Nanobody designs against a Gudongella ACT domain-containing protein

The target is an ACT domain-containing protein from Gudongella: MTKTLHAMVKNGPESLMRITGLMKRRGCEVKSLRLELDEDSSMSTLVITLGANDDEMDNIIMQMRRFQDVFQLIEKYN

The starting nanobody, numbered sequentially along its chain, is: EVQLVESGGGVVQPGGSLRLSCVASRILDPYSFIAWYRQTPGNQRDWLATIDSSGNSNYADSVKGRFTVSRDNAKNTVYLQMNSLRPEDTALYYCRDAFNKYWGQGTLVTVSS

Modelled complex:
């Protein structure tokens, strides 16, 4: 299954390291990733498209929501 | 791009309350977040709160318990209810679609005795 996630994260590069580390540990396919650092604020935006089976996808999303530096996470349905 | 206009700023006493409004020019993207920020002169804008299309919200520690973000989708409006205001809350307040790079003019909040 493929899913696009929209997130608001603190400390963009450090959050990205944690998120991609999760993807590697779960064997998740990262199809695309865009992190935009906001030079005018302390928050960053992340748009990430993942490929995984249905059970792994749900687990990955649940773990991302638990990261302290992931402040909002929306799943885009296709 | 969706334009957001801030309003509701003013002068209040310490301990007072204000409600800010953030009005969108068109229907907000259901996959986006609306976020509130504030800025003092010479400083970066500080993130305060976010709200998603389902009404889920998060807050910076500095305002948690005092500020509440809410939305009225029928009016394309997001609100920031500010309670127990302190002099350090004096700032120019902005709202923004988190995935939009453009800032509005903001609305000034002054907390002074």
């Amino acid at each position: 299954m493929t899913k696009t996630l929209h997130a608001m994260v603190k400390n963009g590069p450090e959050s990205l390291m944690r998120i991609t580390g999760l993807m590697k540990r779960r064997g998740c396919e990262v199809k695309s990733l865009r992190l935009e650092l906001d030079e005018d604020s302390s928050m960053s935006t992340l748009v990430i498209t993942l490929g995984a089976n249905d059970d792994e996808m749900d687990n990955i999303i649940m773990q991302m929501r638990r990261f302290q530096d992931v402040f909002q996470l929306i799943e885009k349905y296709n | 791009e969706v334009q957001l206009v801030e309003s509701g700023g003013g002068v209040v006493q310490p301990g007072g309350s204000l409600r800010l409004s953030c009005v969108a020019s068109r229907i907000l993207d259901p996959y986006s977040f609306i976020a509130w920020y504030r800025q003092t002169p010479g400083n970066q804008r500080d993130w305060l709160a976010t709200i998603d299309s389902s009404g889920n919200s998060n807050y910076a520690d500095s305002v948690k318990g005092r500020f509440t973000v809410s939305r009225d989708n029928a009016k394309n409006t997001v609100y920031l209810q500010m309670n127990s205001l302190r002099p350090e809350d004096t700032a120019l307040y902005y709202c923004r679609d988190a995935f939009n790079k453009y800032w509005g003019q903001g609305t000034l909040v002054t907390v002074s005795s």

Every structure and binding effect here is a computer prediction, not a measurement.

What does S54->E, in the binder's CDR2, mean for binding? It is predicted to impair it. The serine has no stable contact with the target, and the glutamate variant cannot be placed reliably, so contacts offer no explanation. The starting design remains the template, the best design so far.

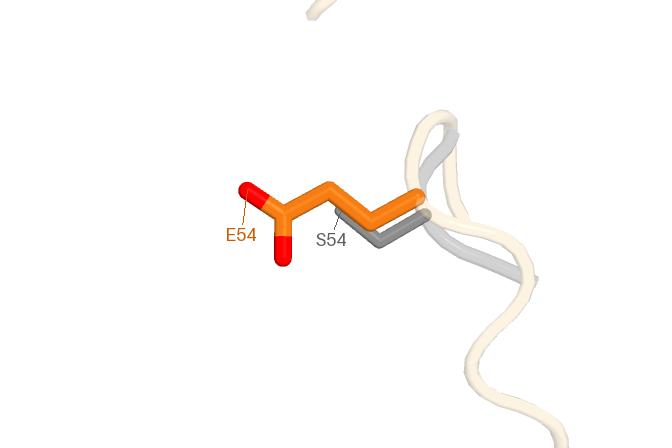
S54->E has no target residue near enough to draw; close-ups show old side chains in gray, new ones in orange and target residues in blue. Each close-up shows one of several predicted models, with close polar atoms joined by dashes; some don't hold up in repeat predictions, and the text doesn't count them.

How does P30->D+S54->E alter the way the binder recognises the target? Predicted recognition improves, and this design becomes the template. In CDR1, P30 only grazes the target's I74, and D30 has no lasting contact, but E54 now rests against I74. The binder's S32 gains a hydrogen bond to target H6, while its Y31 loses one. Since S54->E alone does worse, replacing the proline may let CDR1 settle into a pose that suits the glutamate.

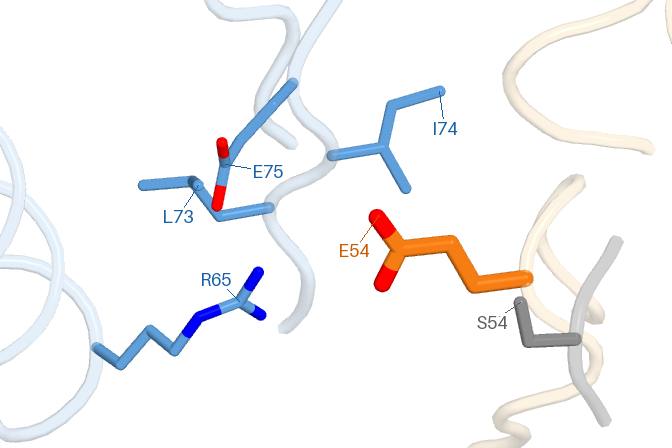
S54->E is shown with target R65, L73, I74 and E75.

Does the F33->L+S53->G variant bind less well than the template? Yes, far less well in the prediction, with no dependable pose. F33 in CDR1 covers target H6, A7, M8, Q72 and I74, whereas S53 in CDR2 just brushes I74. Leucine lacks the broad aromatic face and glycine may loosen the loop, but their effects cannot be separated. Neither is kept.

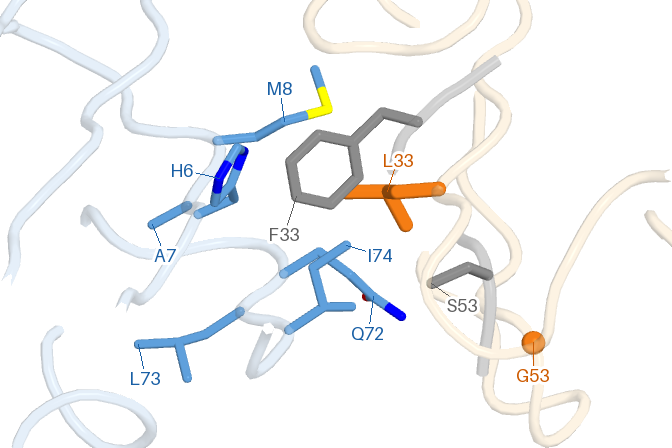
F33->L+S53->G is shown with target H6, A7, M8, Q72, L73 and I74.

And D52->Q, in CDR2? It sharply impairs predicted binding and is dropped. The aspartate sits against target I74, while the glutamine variant finds no convincing placement. Glutamine is longer and uncharged, so either difference could upset the fit beside this target strand.

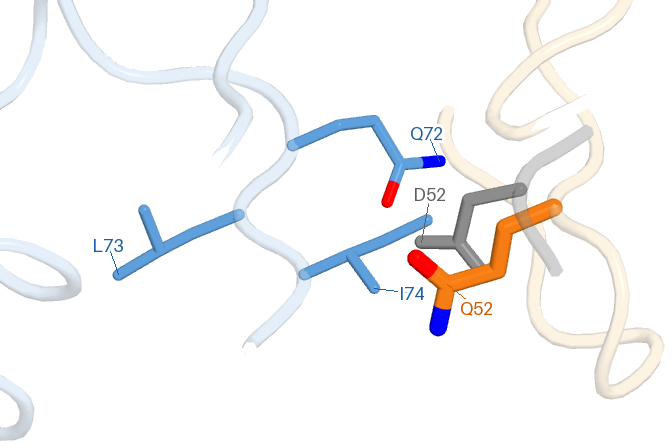
D52->Q is shown with target Q72, L73 and I74.

How does N58->Y change recognition? Modelled recognition worsens, so N58 stays. This CDR2 asparagine hydrogen-bonds to the backbone of target F71 and touches Q72. Tyrosine leans on both but gives up the hydrogen bond, and the binder's W47 loses contact with F71. The ring may crowd its neighbour, at a cost that new polar contacts elsewhere do not repay.

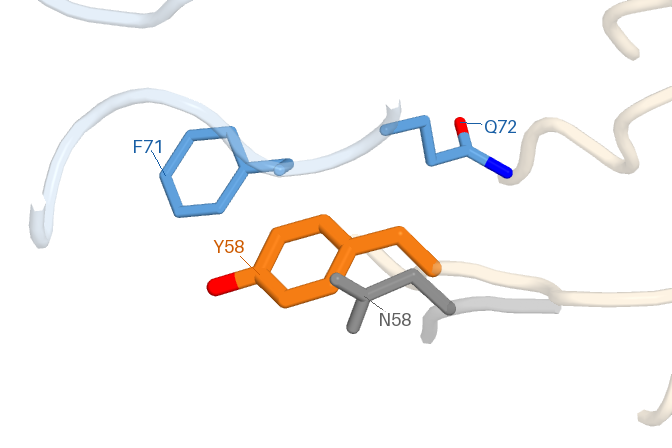
N58->Y is shown with target F71 and Q72.

Is the T50->W variant expected to bind less well than the template? Yes, much less well, and it is set aside. T50 in CDR2 nestles against target M8 and Q72, with a backbone hydrogen bond to the latter. With tryptophan the pose is uncertain, plausibly because its double ring needs far more room than threonine.

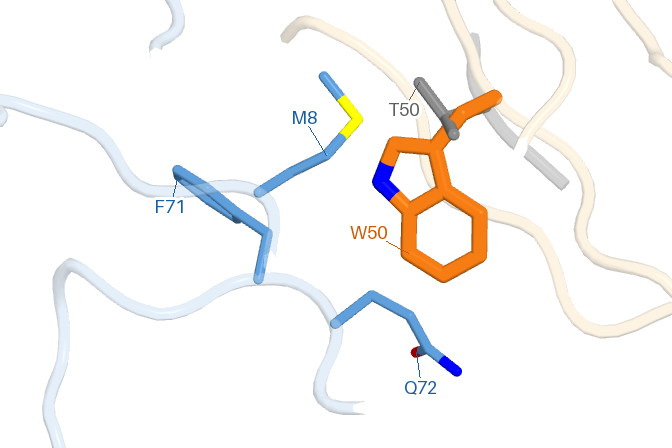
T50->W is shown with target M8, F71 and Q72.

What about F99->V, in CDR3? It improves predicted binding and joins the template. Phenylalanine touches target H6, T45 and V47, and valine retains only H6. Elsewhere, the binder's S32 and Y37 gain hydrogen bonds to target K76 and D38 respectively, although its R45 loses a salt bridge to D40 and its N58 a hydrogen bond to F71. The smaller side chain may let the whole binder seat more comfortably.

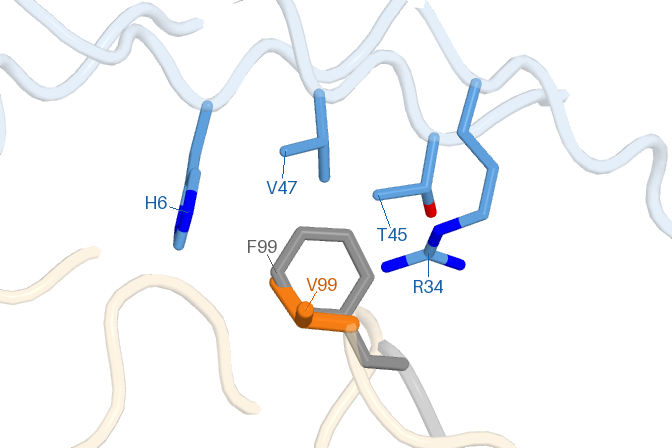
F99->V is shown with target H6, R34, T45 and V47.

What happens to recognition with T50->G? It is predicted to worsen greatly, and the template stands. Threonine lies against target Q72 and shares a backbone hydrogen bond with it, but the glycine variant has no trustworthy pose. Removing the side chain probably leaves a gap and a more flexible strand.

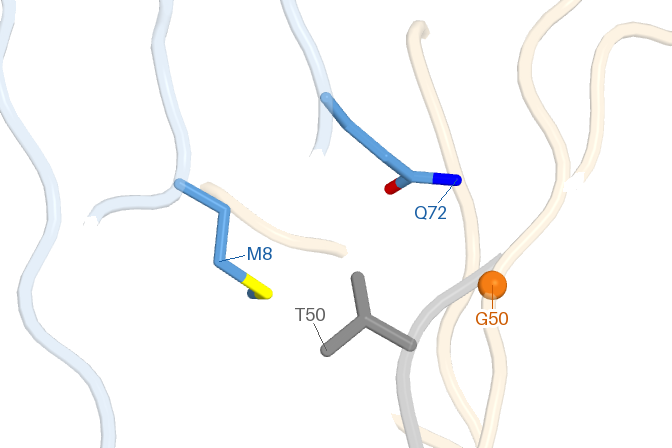
T50->G is shown with target M8 and Q72.

Does T50->H give a weaker binder than the template? Yes, a far weaker one by prediction, so T50 is retained. Histidine can form hydrogen bonds, yet threonine's contacts with target Q72 give way to another unresolved pose. Alongside tryptophan and glycine, this suggests a site fitted to a compact, branched side chain.

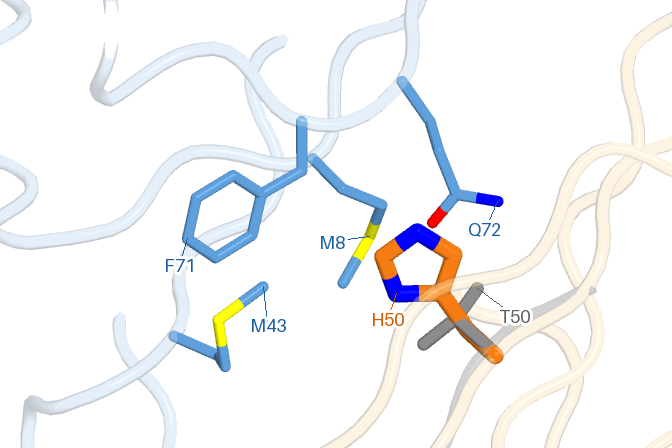
T50->H, laid onto the earlier design's pose, is shown with target M8, M43, F71 and Q72.

What does K101->Q, in CDR3, do for binding? Computed binding improves, making this the template. Lysine touches target E36, forms a salt bridge with D38 and hydrogen-bonds to T45, while glutamine keeps just the E36 contact. Meanwhile the binder's W47 gains a backbone hydrogen bond to target D40, its R45 meets E39 and its T50 regains M8. Releasing the lysine's hold may let the target's acidic loop settle against the nanobody framework.

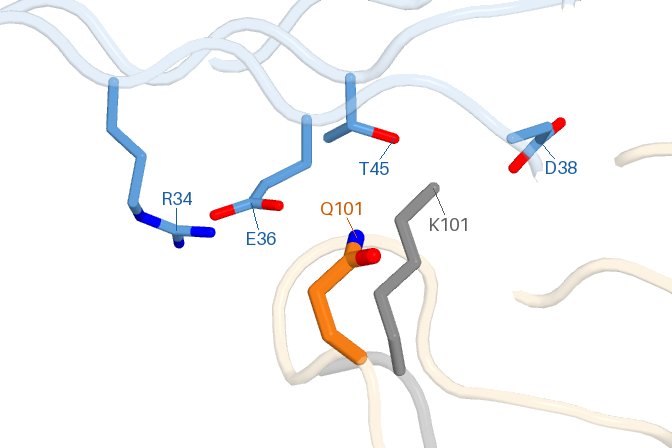
K101->Q is shown with target R34, E36, D38 and T45.

How does S53->I affect recognition? The prediction is much worse, and the mutation is discarded. Serine hardly reaches target I74, whereas isoleucine presses against it. That hydrophobic pairing looks attractive, but the binder's R45 loses its packing and backbone hydrogen bond with target E39. Extra bulk at this edge may tilt the binder away from the acidic loop.

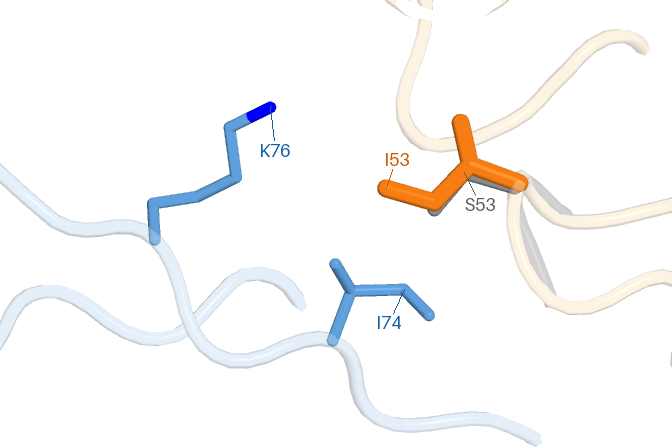
S53->I is shown with target I74 and K76.

Does the S32->V variant fall below the template? Yes, far below in predicted binding, so S32 stays. Both residues contact target H6 and I74 from CDR1, but valine has no hydroxyl to hydrogen-bond to H6. The binder's Q44 and R45 also let go of target E39, with R45 bonding to D40 instead. A nonpolar branch seems poorly suited to this spot beside the histidine.

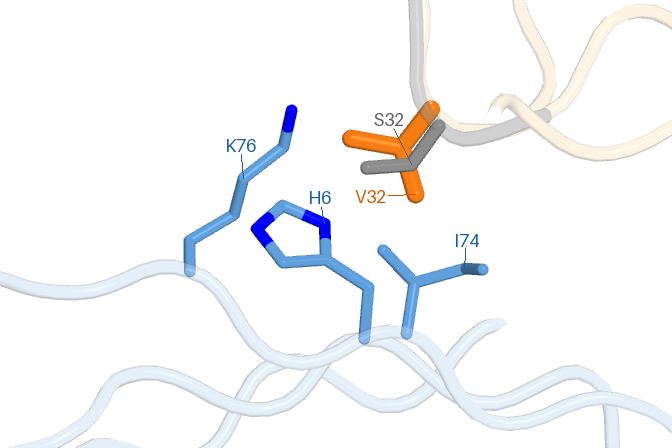
S32->V is shown with target H6, I74 and K76.

And D30->E, in CDR1? It has essentially no predicted effect, and the template keeps D30. Both acids only skim target K76, so a longer side chain with the same charge changes little at this fringe.

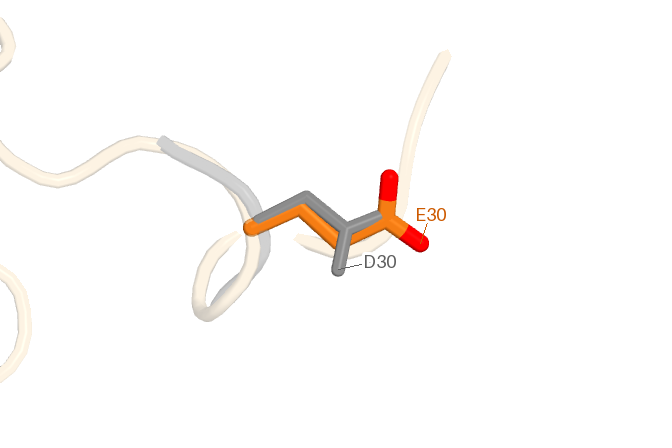
D30->E is shown with no target residue close enough to draw.

How does recognition respond to S53->V? It worsens in the model, and serine is kept. Like isoleucine, valine turns a glancing touch on target I74 into packing, though at a smaller cost. The contacts show no clear reason for the decline, but the trend suggests that branched hydrophobic bulk is unwelcome here.

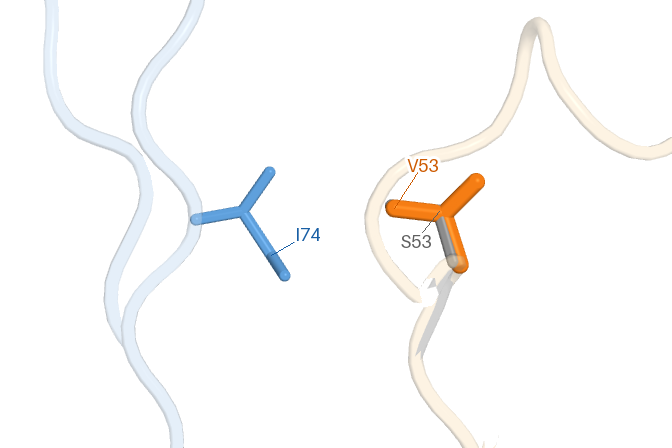
S53->V is shown with target I74.

Does the S32->D variant bind less well than the template? Yes, its predicted binding is far poorer, and it goes no further. Aspartate preserves the hydrogen bond to target H6 and adds a salt bridge to K76, but loses serine's packing on H6 and I74. The binder's R45 again loses its backbone bond to target E39. Taken with valine, this suggests the position needs smallness as well as polarity.

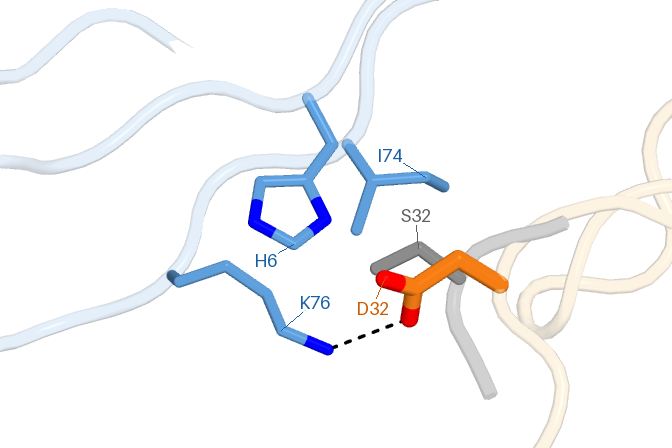
S32->D is shown with target H6, I74 and K76.

What does D30->G mean for binding? It is predicted to impair it severely, so D30 remains. Aspartate's faint contact with target K76 disappears, and the distant binder residue R45 loses its hold on target E39, salt bridge included. Local contacts cannot explain so large a drop. Since glutamate is tolerated, negative charge or a less flexible CDR1 may matter.

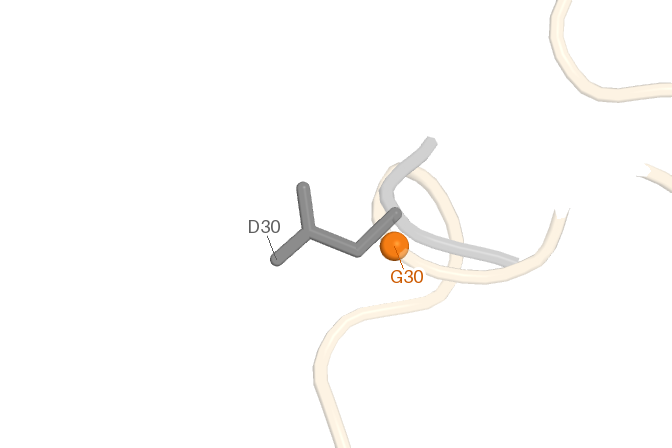
D30->G is shown with no target residue near enough to draw.

How does the reversion E54->S alter recognition? Predicted recognition worsens greatly, and E54 stays. Glutamate lies along target I74, which serine scarcely reaches, and the binder's Q44 also loses contact with target D40. Glutamate's length appears valuable in this template, even though the same residue hurts the starting design, which still has P30.

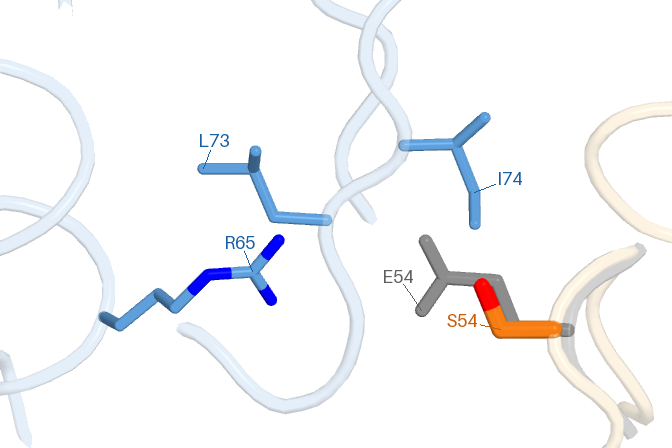
E54->S is shown with target R65, L73 and I74.

Which design is best overall? It carries P30->D+S54->E+F99->V+K101->Q, has a confidently modelled interface and is predicted to bind far better than the start.

Its sequence is: EVQLVESGGGVVQPGGSLRLSCVASRILDDYSFIAWYRQTPGNQRDWLATIDSEGNSNYADSVKGRFTVSRDNAKNTVYLQMNSLRPEDTALYYCRDAVNQYWGQGTLVTVSS

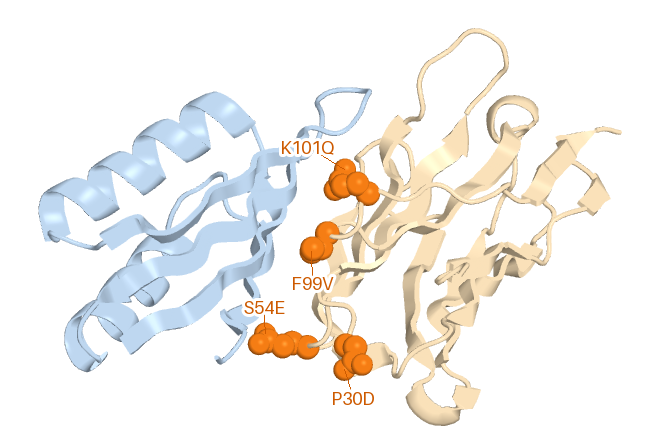
The final complex shows the target in pale blue, the binder in pale orange and the side chains that differ from the start as orange spheres.

So what does this target want from a binder? On its strands, the predictions favor an aromatic F33 over target H6, M8, Q72 and I74, though that residue is never changed alone, and a small, polar S32 beside H6. In CDR2 they favor compact T50 and short, acidic D52 at target Q72, N58 by F71, and a small S53 with a long E54 at I74. E54 helps in the company of an acidic residue at binder position 30.

In CDR3, the predictions favor a modest hydrophobic V99 against target H6 and a neutral Q101 against E36. The target's acidic loop, D38 to D40, is held by the binder's Y37, Q44, R45, W47 and R96, and several poorer designs lose R45's grip on E39.

The predictions disfavor rings at binder positions 50, 58 and 99, glycine at 30 or 50, glutamine at 52, branched hydrophobic residues at 32 or 53, and aspartate at 32. Added packing or a new salt bridge seems to help only if the binder stays well seated on both the strands and the loop.